Nanobody mutations against acylphosphatase

The target was acylphosphatase, a small enzyme that hydrolyzes acyl phosphates. The site lay where a helix runs beside the edge of its β-sheet, offering exposed backbone and a mix of nonpolar and charged side chains.

Target sequence: MRRIRLVIRGVVQGVGFRYSMQHIARGAGATGWVRNVTNGTVEAEVQGDAAAVETVLDWAAKGPRGGVVDGVSMTEMPTTPDESGFEIRRDA

Starting nanobody: EVQLQASGGGLVQAGGSLRLSCAASGRTVSLLDVAWFRQAPGKEREFVTAIRGFNNSTSYTDSVKGRFTISRDNAKNTVYLEMNSLKPEDTAVYYCATAEWIVRPGGFYPSDYDYWGQGTQVTVSS

The predicted pose of the binder on its target:
Amino acid sequence: MRRIRLVIRGVVQGVGFRYSMQHIARGAGATGWVRNVTNGTVEAEVQGDAAAVETVLDWAAKGPRGGVVDGVSMTEMPTTPDESGFEIRRDA
Amino acid sequence: EVQLQASGGGLVQAGGSLRLSCAASGRTVSLLDVAWFRQAPGKEREFVTAIRGFNNSTSYTDSVKGRFTISRDNAKNTVYLEMNSLKPEDTAVYYCATAEWIVRPGGFYPSDYDYWGQGTQVTVSS
């Protein structure tokens, strides 16, 4: 189990990024959340086993069609016990 | 925010081996793209090899494939470059570098990297 904080820059808002990430994360069995930030980035925290996390992060580096990912910043985070679901959060 | 310290350079005969180390502080290397570049006298810095954060994907310039190996030791927060079958043309100052952001697929240019270690000299005598 590991937990990764992401900050994603580029043309990443208004392109279905959050919805697509939620779909990928749920399919991979990862938990956590994703949200837009007023500075134009997308933020997320992704938790799961190594394979689940890798799946979501590999996708996030590409992003959805219609978007452009210019970069991803990643930080290791403490895991959250008993977390379920992968949710879209209110903008920050 | 991240500091890199490269070491392990030296003088070696052609055909010899060296291991370079790039120790990081401030950030974990398991989440960073780390690259080695080298600069021979009178030349621009050129890409040698890189290891991608979290999934350990590696890339090598053609002239070092099969001779050089990049690896990461997460416990020591250090990236290594094993250099085997060294040739005089490998003589250069070697730099390790990392990016604030894991960059989209493409070329490996010095301008893509935000933080650089001090160089370590590798000299291969014929």

All structures were computed, and each statement about binding is a prediction from a modeled interface, never a measurement. Numbering is sequential along each chain, not by an antibody scheme. Mutations always refer to the binder, and each trial was built on and compared with the parent, the best design up to that point.

Trial 1 combined S30D in CDR1, N55S in CDR2 and I102Y in CDR3. On the target, Ser30 had grazed Arg2 and Glu76, Asn55 had touched Glu54 and hydrogen-bonded to Asp58, and Ile102 had rested on Met74, pairing its backbone with Val72. Together, the mutations appeared to favor predicted binding strongly, and became part of the parent. Tyr102 kept its predecessor's contacts and reached the target's Leu57 and Asp58, hydrogen-bonding to the latter. Ser55 bonded to target Glu54, while Asp30 found no steady partner. The binder shifted, giving up some CDR1 contacts, and its Arg52 formed salt bridges with target Glu54 and Asp58. Better engagement of the acidic helix probably helped, though no single mutation could be credited.

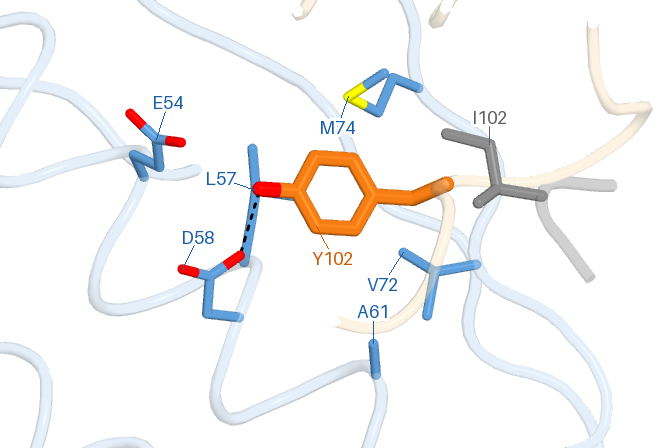
I102Y near target Leu57, Asp58, Val72 and Met74, with the old side chain gray, the new one orange and target residues blue. Only one of the repeated predictions is pictured each time, with dashes for its possible hydrogen bonds; only those that persist from model to model count as bonds in the text.

Trial 2 made F54V and R104K. Phe54 had lain against the target's Arg2, Ile4, Ala50 and Val53, with a backbone hydrogen bond to Arg2; Arg104 had touched target Ala61 and bonded to the Val69 backbone. Compared with the parent, the pair produced tighter predicted binding and was carried forward. Val54 kept the backbone bond and settled against target Val53 and Leu57, while Lys104 retained only the Ala61 contact. Binder Gly53 gained a backbone bond to target Arg2, so the smaller side chain may have let CDR2 seat better.

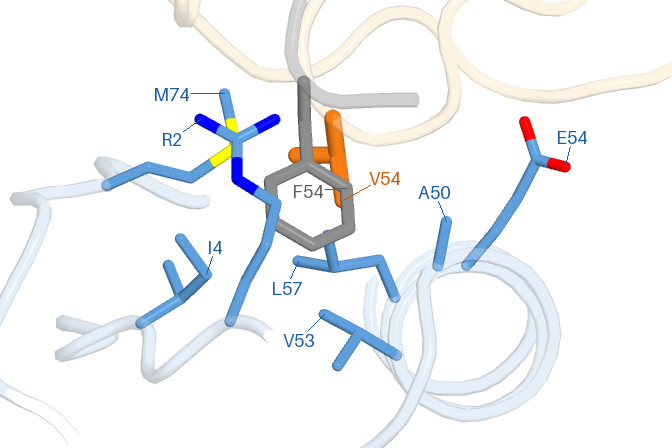
F54V among target Arg2, Ile4, Ala50, Val53 and Leu57.

Trial 3 introduced L31S, R52P and S57N. Leu31 had covered the target's Met74, Thr75 and Glu76, Arg52 had bridged target Glu54 and Asp58, and Ser57 had bonded to that same glutamate. The modeled grip loosened sharply, and the variant could not be placed reliably. Removing nonpolar cover and the salt bridges together was a plausible cause.

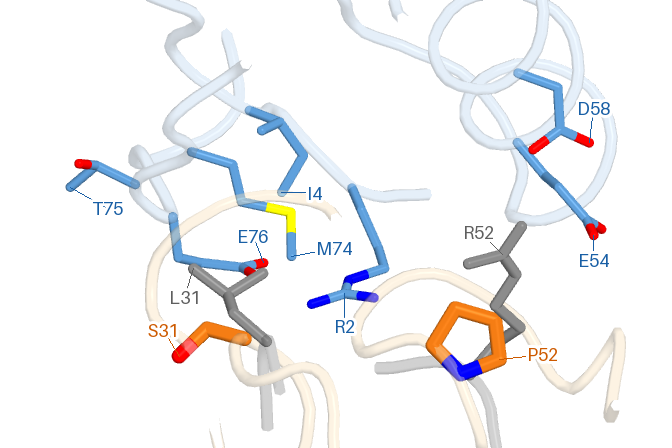
L31S and R52P with target Glu54, Asp58, Met74, Thr75 and Glu76.

Trial 4 tried V54A, W101Y and Y102D. Val54 had touched the target's Val53 and Leu57, Trp101 had lain across target Arg9, Gly71, Val72 and Ser73, and Tyr102 had spanned helix and strand. The prediction flagged a possible large loss of affinity. No trustworthy pose emerged, but an aspartate at 102 would have removed the ring and put negative charge near target Asp58.

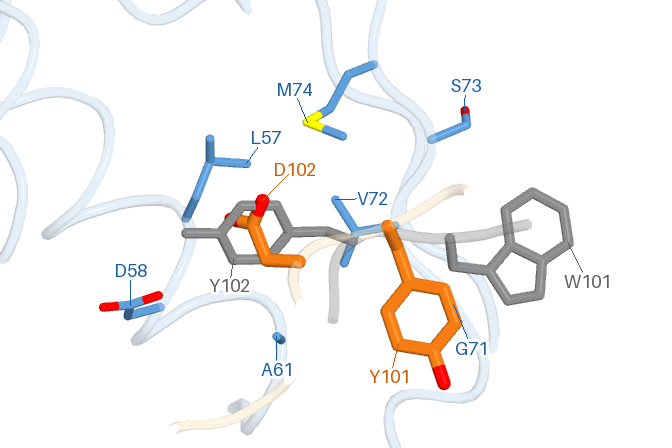
Y102D and W101Y laid onto the parent's pose, near target Asp58, Gly71, Val72 and Met74.

Trial 5 brought L31R, G53A and V54T. Leu31 had sat over target Met74 to Glu76, and the backbones of Gly53 and Val54 had bonded to target Arg2. In the model, this set appeared to leave the binder much worse at binding. Its placement was uncertain; charge and polarity at previously nonpolar contacts may have been to blame.

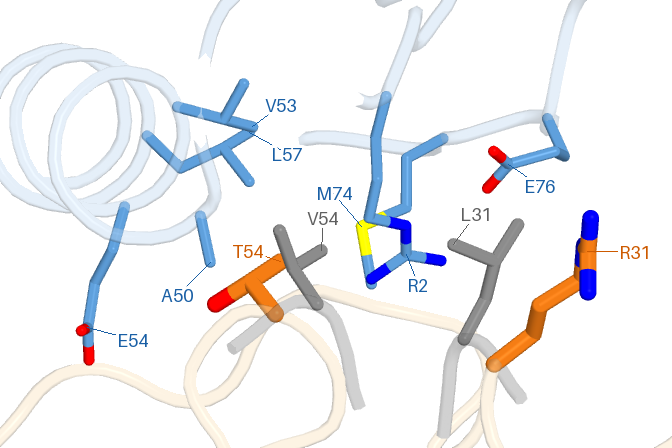
V54T and L31R with target Arg2, Val53, Leu57, Met74 and Glu76.

Trial 6 changed only S55W, where the serine had touched and hydrogen-bonded to target Glu54. Taken on its own, the mutation appeared to disfavor predicted binding heavily. The tryptophan reached the target's Asp58, Ala61 and Met74, but the binder moved. CDR1 gained contacts while the Arg52 salt bridges and the Gly53 backbone bond disappeared. The bulky ring apparently found room at the expense of more valuable interactions.

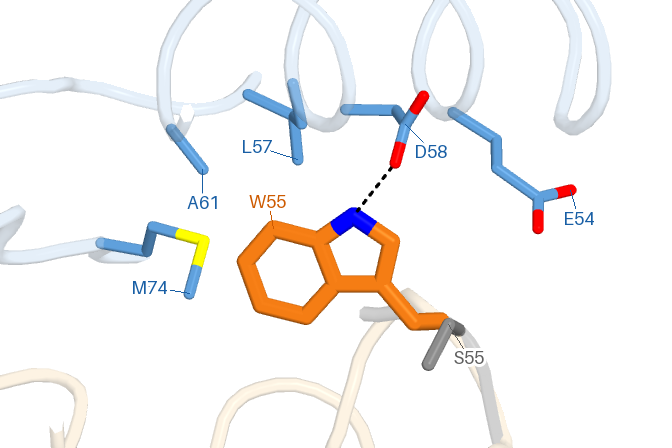
S55W, with the parent laid onto the new pose, near target Glu54, Asp58, Ala61 and Met74.

Trial 7 combined V54D, Y102F and P105R. Val54 had occupied the nonpolar patch at target Val53 and Leu57, Tyr102 had bonded to target Asp58, and Pro105 had leaned on target Asp58 and Lys62. The combination produced far looser predicted binding, with no dependable pose. A carboxylate in a greasy patch, a missing hydroxyl and an arginine near a lysine were all suspects.

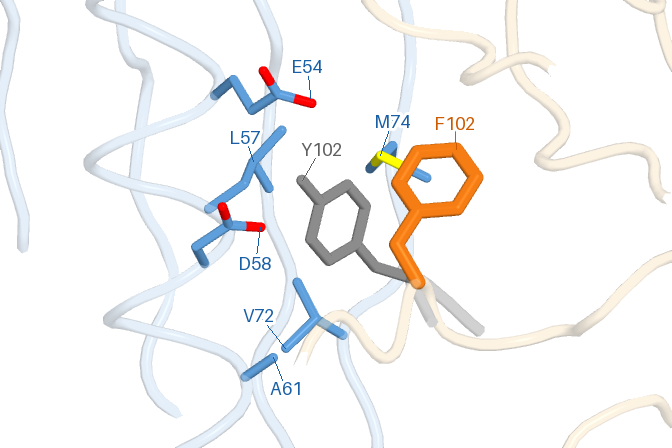
Y102F laid onto the parent's pose, beside target Leu57, Asp58, Val72 and Met74.

Trial 8 paired L31V with S57V. The leucine had reached target Met74, Thr75 and Glu76, and the serine had bonded to target Glu54. The computed grip loosened greatly. Val31 reached only Glu76, Val57 had no lasting contact, and binder Pro105 parted from target Lys62. Valine seemed too short for one job and lacked the hydroxyl for the other.

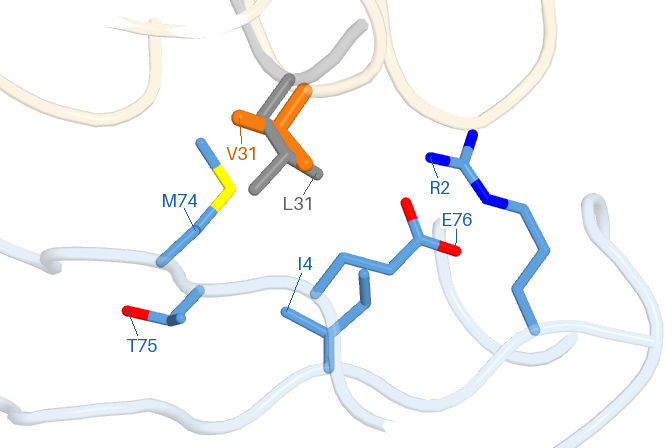
L31V beside target Met74, Thr75 and Glu76.

Trial 9 made L31G and G53A, replacing the leucine over target Met74 to Glu76 and the glycine whose backbone bonded to target Arg2. The model flagged a possible steep drop in affinity. Gly31 only brushed Met74, Ala53 lost the backbone bond, and binder Arg52 and Ser57 let go of target Glu54. Lost cover on the strand, a methyl disturbing CDR2, or both could have been responsible.

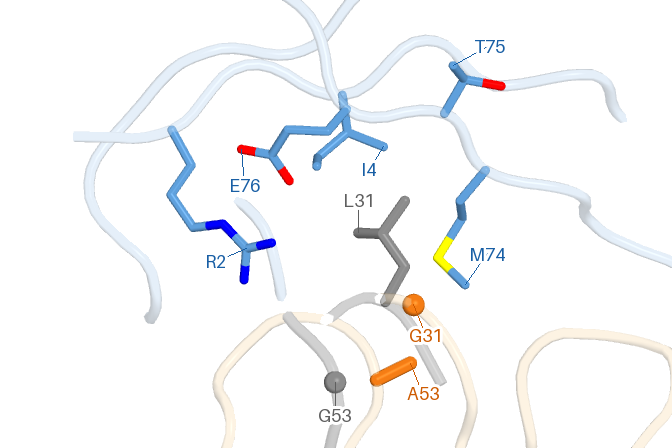
L31G and G53A near target Arg2, Met74, Thr75 and Glu76.

Trial 10 tested W101N, where the indole had lain over the target's Arg9, Gly71, Val72 and Ser73. In the model, this appeared to leave the binder better at binding, and it joined the parent. Asn101 hydrogen-bonded to Arg9 and still touched Gly71 and Val72. In CDR2, Val54 gained target Ile4 and Ser55 gained target Ala50. A compact amide probably suited this rather polar surface and let the other loops settle.

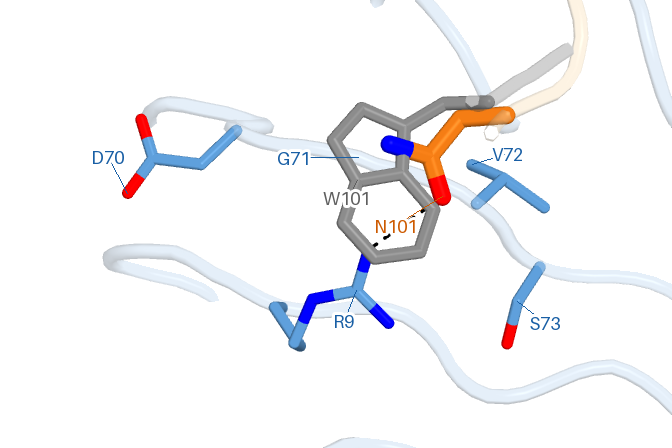
W101N with target Arg9, Gly71, Val72 and Ser73.

Trial 11 introduced R52K, S55K and P105A. Arg52 had bridged target Glu54 and Asp58, Ser55 had touched target Ala50 and Glu54, and Pro105 had met target Asp58 and Lys62. Together they appeared to disfavor predicted binding strongly. Lys52 only skimmed the glutamate, Lys55 lay against target Ala51 and Glu54 without a hydrogen bond, and Ala105 held nothing steadily. Positive charge alone seemed no substitute for arginine's broad guanidinium group, though the other changes may have contributed.

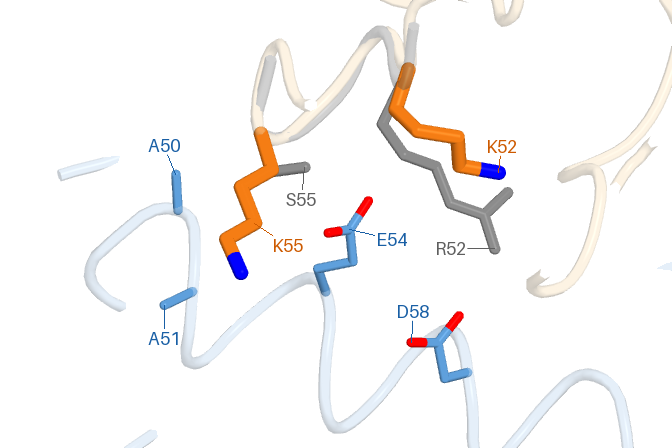
S55K and R52K near target Ala50, Ala51, Glu54 and Asp58.

Trial 12 tried R52T, S55T and Y102R, all at residues that had bonded to the target's Glu54 or Asp58. Against the parent, they produced much looser predicted binding. The model could not settle on a placement, so it was only a guess that an arginine at 102 failed to replace the lost salt bridges and aromatic ring.

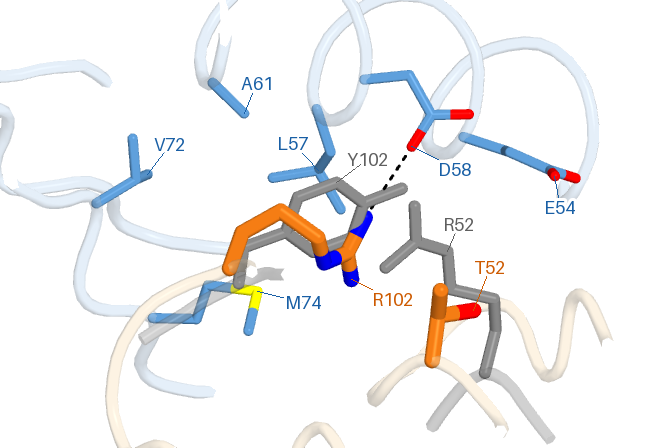
Y102R and R52T with target Glu54, Leu57, Asp58 and Met74.

Trial 13 paired D30E with S57K. In this parent, the Asp30 backbone had bonded to target Arg2, and Ser57 to target Glu54. The modeled grip loosened. Glu30 came close to the like-charged target Glu76, and Lys57 hardly met Glu54. Repulsion and the lost hydrogen bonds probably outweighed any attraction from the lysine.

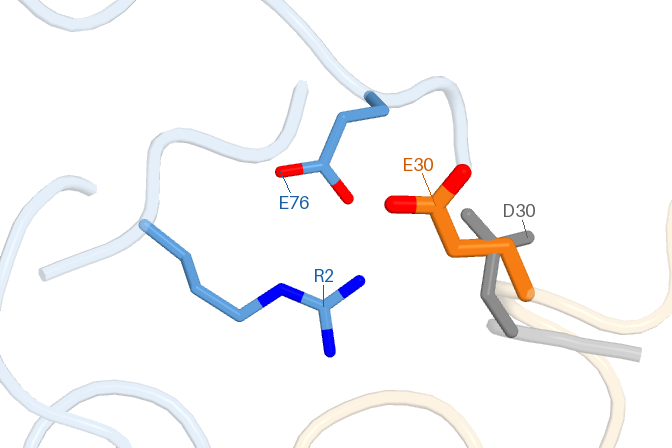
D30E near target Arg2 and Glu76.

Trial 14 changed only P105T, where the proline had rested against target Asp58 and Lys62. The prediction flagged a possible large affinity loss. Thr105 hydrogen-bonded to Asp58 through both backbone and side chain, but no longer touched Lys62. Those bonds apparently did not repay the loss of the ring's fit, or perhaps of its stiffening of CDR3.

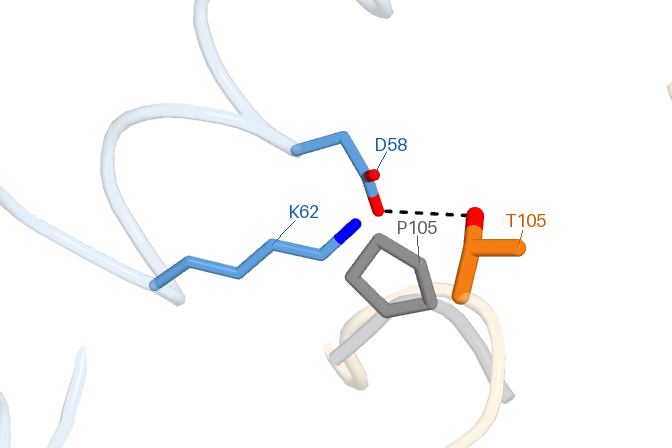
P105T beside target Asp58 and Lys62.

Trial 15 tested V54P. The valine had nestled among the target's Ile4, Val53 and Leu57, with a backbone bond to Arg2. In the model, proline appeared to leave the binder worse at binding. It kept all those contacts and added target Met74, but binder Arg52 and Ser55 lost their bonds to target Glu54. The constrained backbone may have pulled its neighbors out of position.

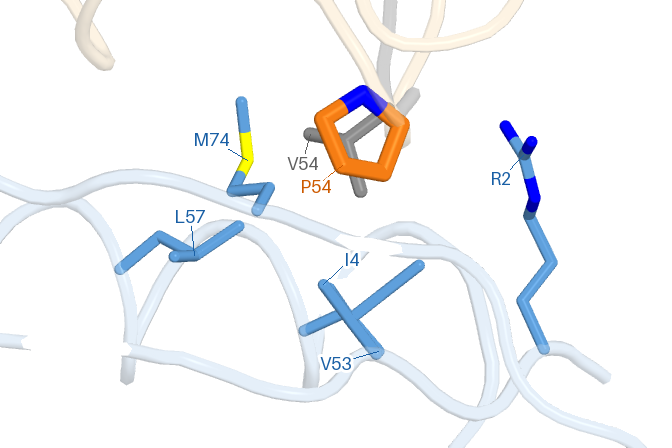
V54P among target Arg2, Ile4, Val53, Leu57 and Met74.

Trial 16 combined S55D and P105K. Ser55 had bonded to target Glu54, and Pro105 had touched target Asp58 and Lys62. The pair appeared to disfavor predicted binding markedly. Asp55 sat close to the glutamate, Lys105 engaged only Asp58, and binder Arg52 lost its bridge to that aspartate. Adding an acid beside an acidic helix likely contributed, as did losing the proline.

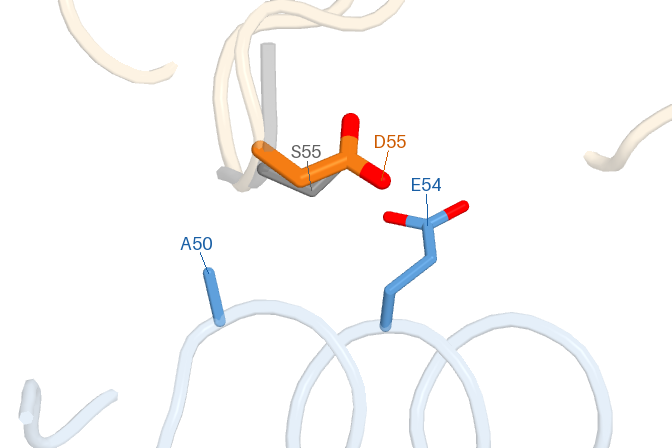
S55D beside target Ala50 and Glu54.

Trial 17 made L31Y and S55V, replacing the leucine over target Met74 to Glu76 and the serine bonded to target Glu54. This produced far looser predicted binding than the parent. Tyr31 touched only Glu76, and Val55 lay against target Val53 and Glu54 without a hydrogen bond. Binder Val54 lost target Val53 and Leu57, suggesting that the larger side chains had displaced it.

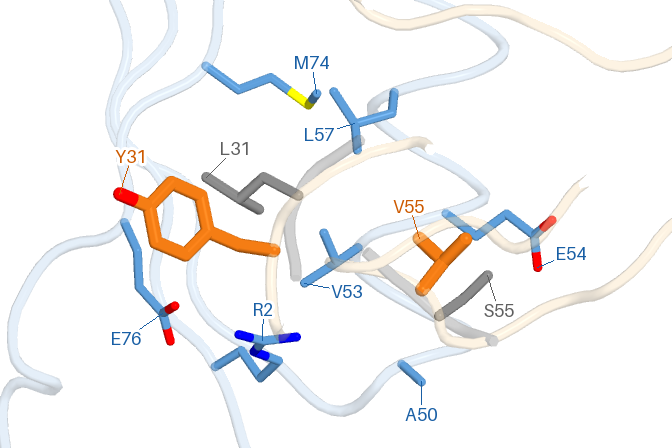
S55V and L31Y with target Val53, Glu54, Leu57, Met74 and Glu76.

The best design was the one from trial 10, carrying S30D, F54V, N55S, W101N, I102Y and R104K. It had a confidently modeled interface and was predicted to bind far better than the start.

Final nanobody: EVQLQASGGGLVQAGGSLRLSCAASGRTVDLLDVAWFRQAPGKEREFVTAIRGVSNSTSYTDSVKGRFTISRDNAKNTVYLEMNSLKPEDTAVYYCATAENYVKPGGFYPSDYDYWGQGTQVTVSS

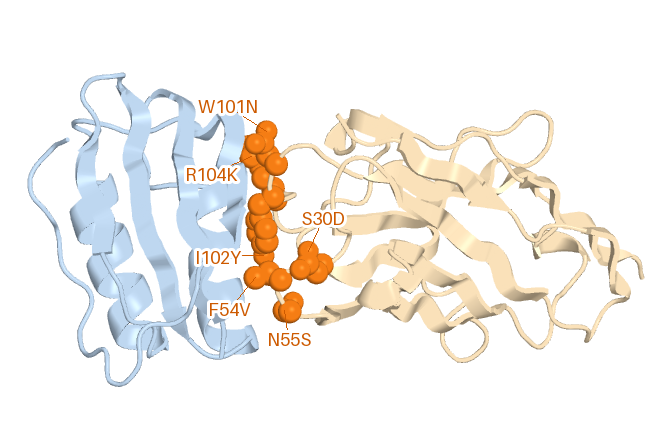
The final complex, with the target pale blue, the binder pale orange and side chains that differ from the start as orange spheres.

The predictions favored a binder that held the helix and the neighboring strands together. The target's acidic Glu54 and Asp58 were best met by arginine at binder position 52, small hydroxyl side chains at 55 and 57, and tyrosine at 102, whose backbone also paired with target Val72. The nonpolar surface suited valine at 54, against target Ile4, Val53 and Leu57, and leucine at 31, over target Met74. Glycine at 53 offered backbone to target Arg2, a compact amide at 101 met target Arg9, and proline at 105 fitted against the helix. The evidence was most direct for binder positions 54, 55, 101 and 105, which were each varied alone.

The predictions argued against bulk at 55, proline at 54, replacing proline at 105, and added acids near the target's Glu54, Asp58 or Glu76. New contacts did not pay when they came at the expense of the binder's Arg52 salt bridges.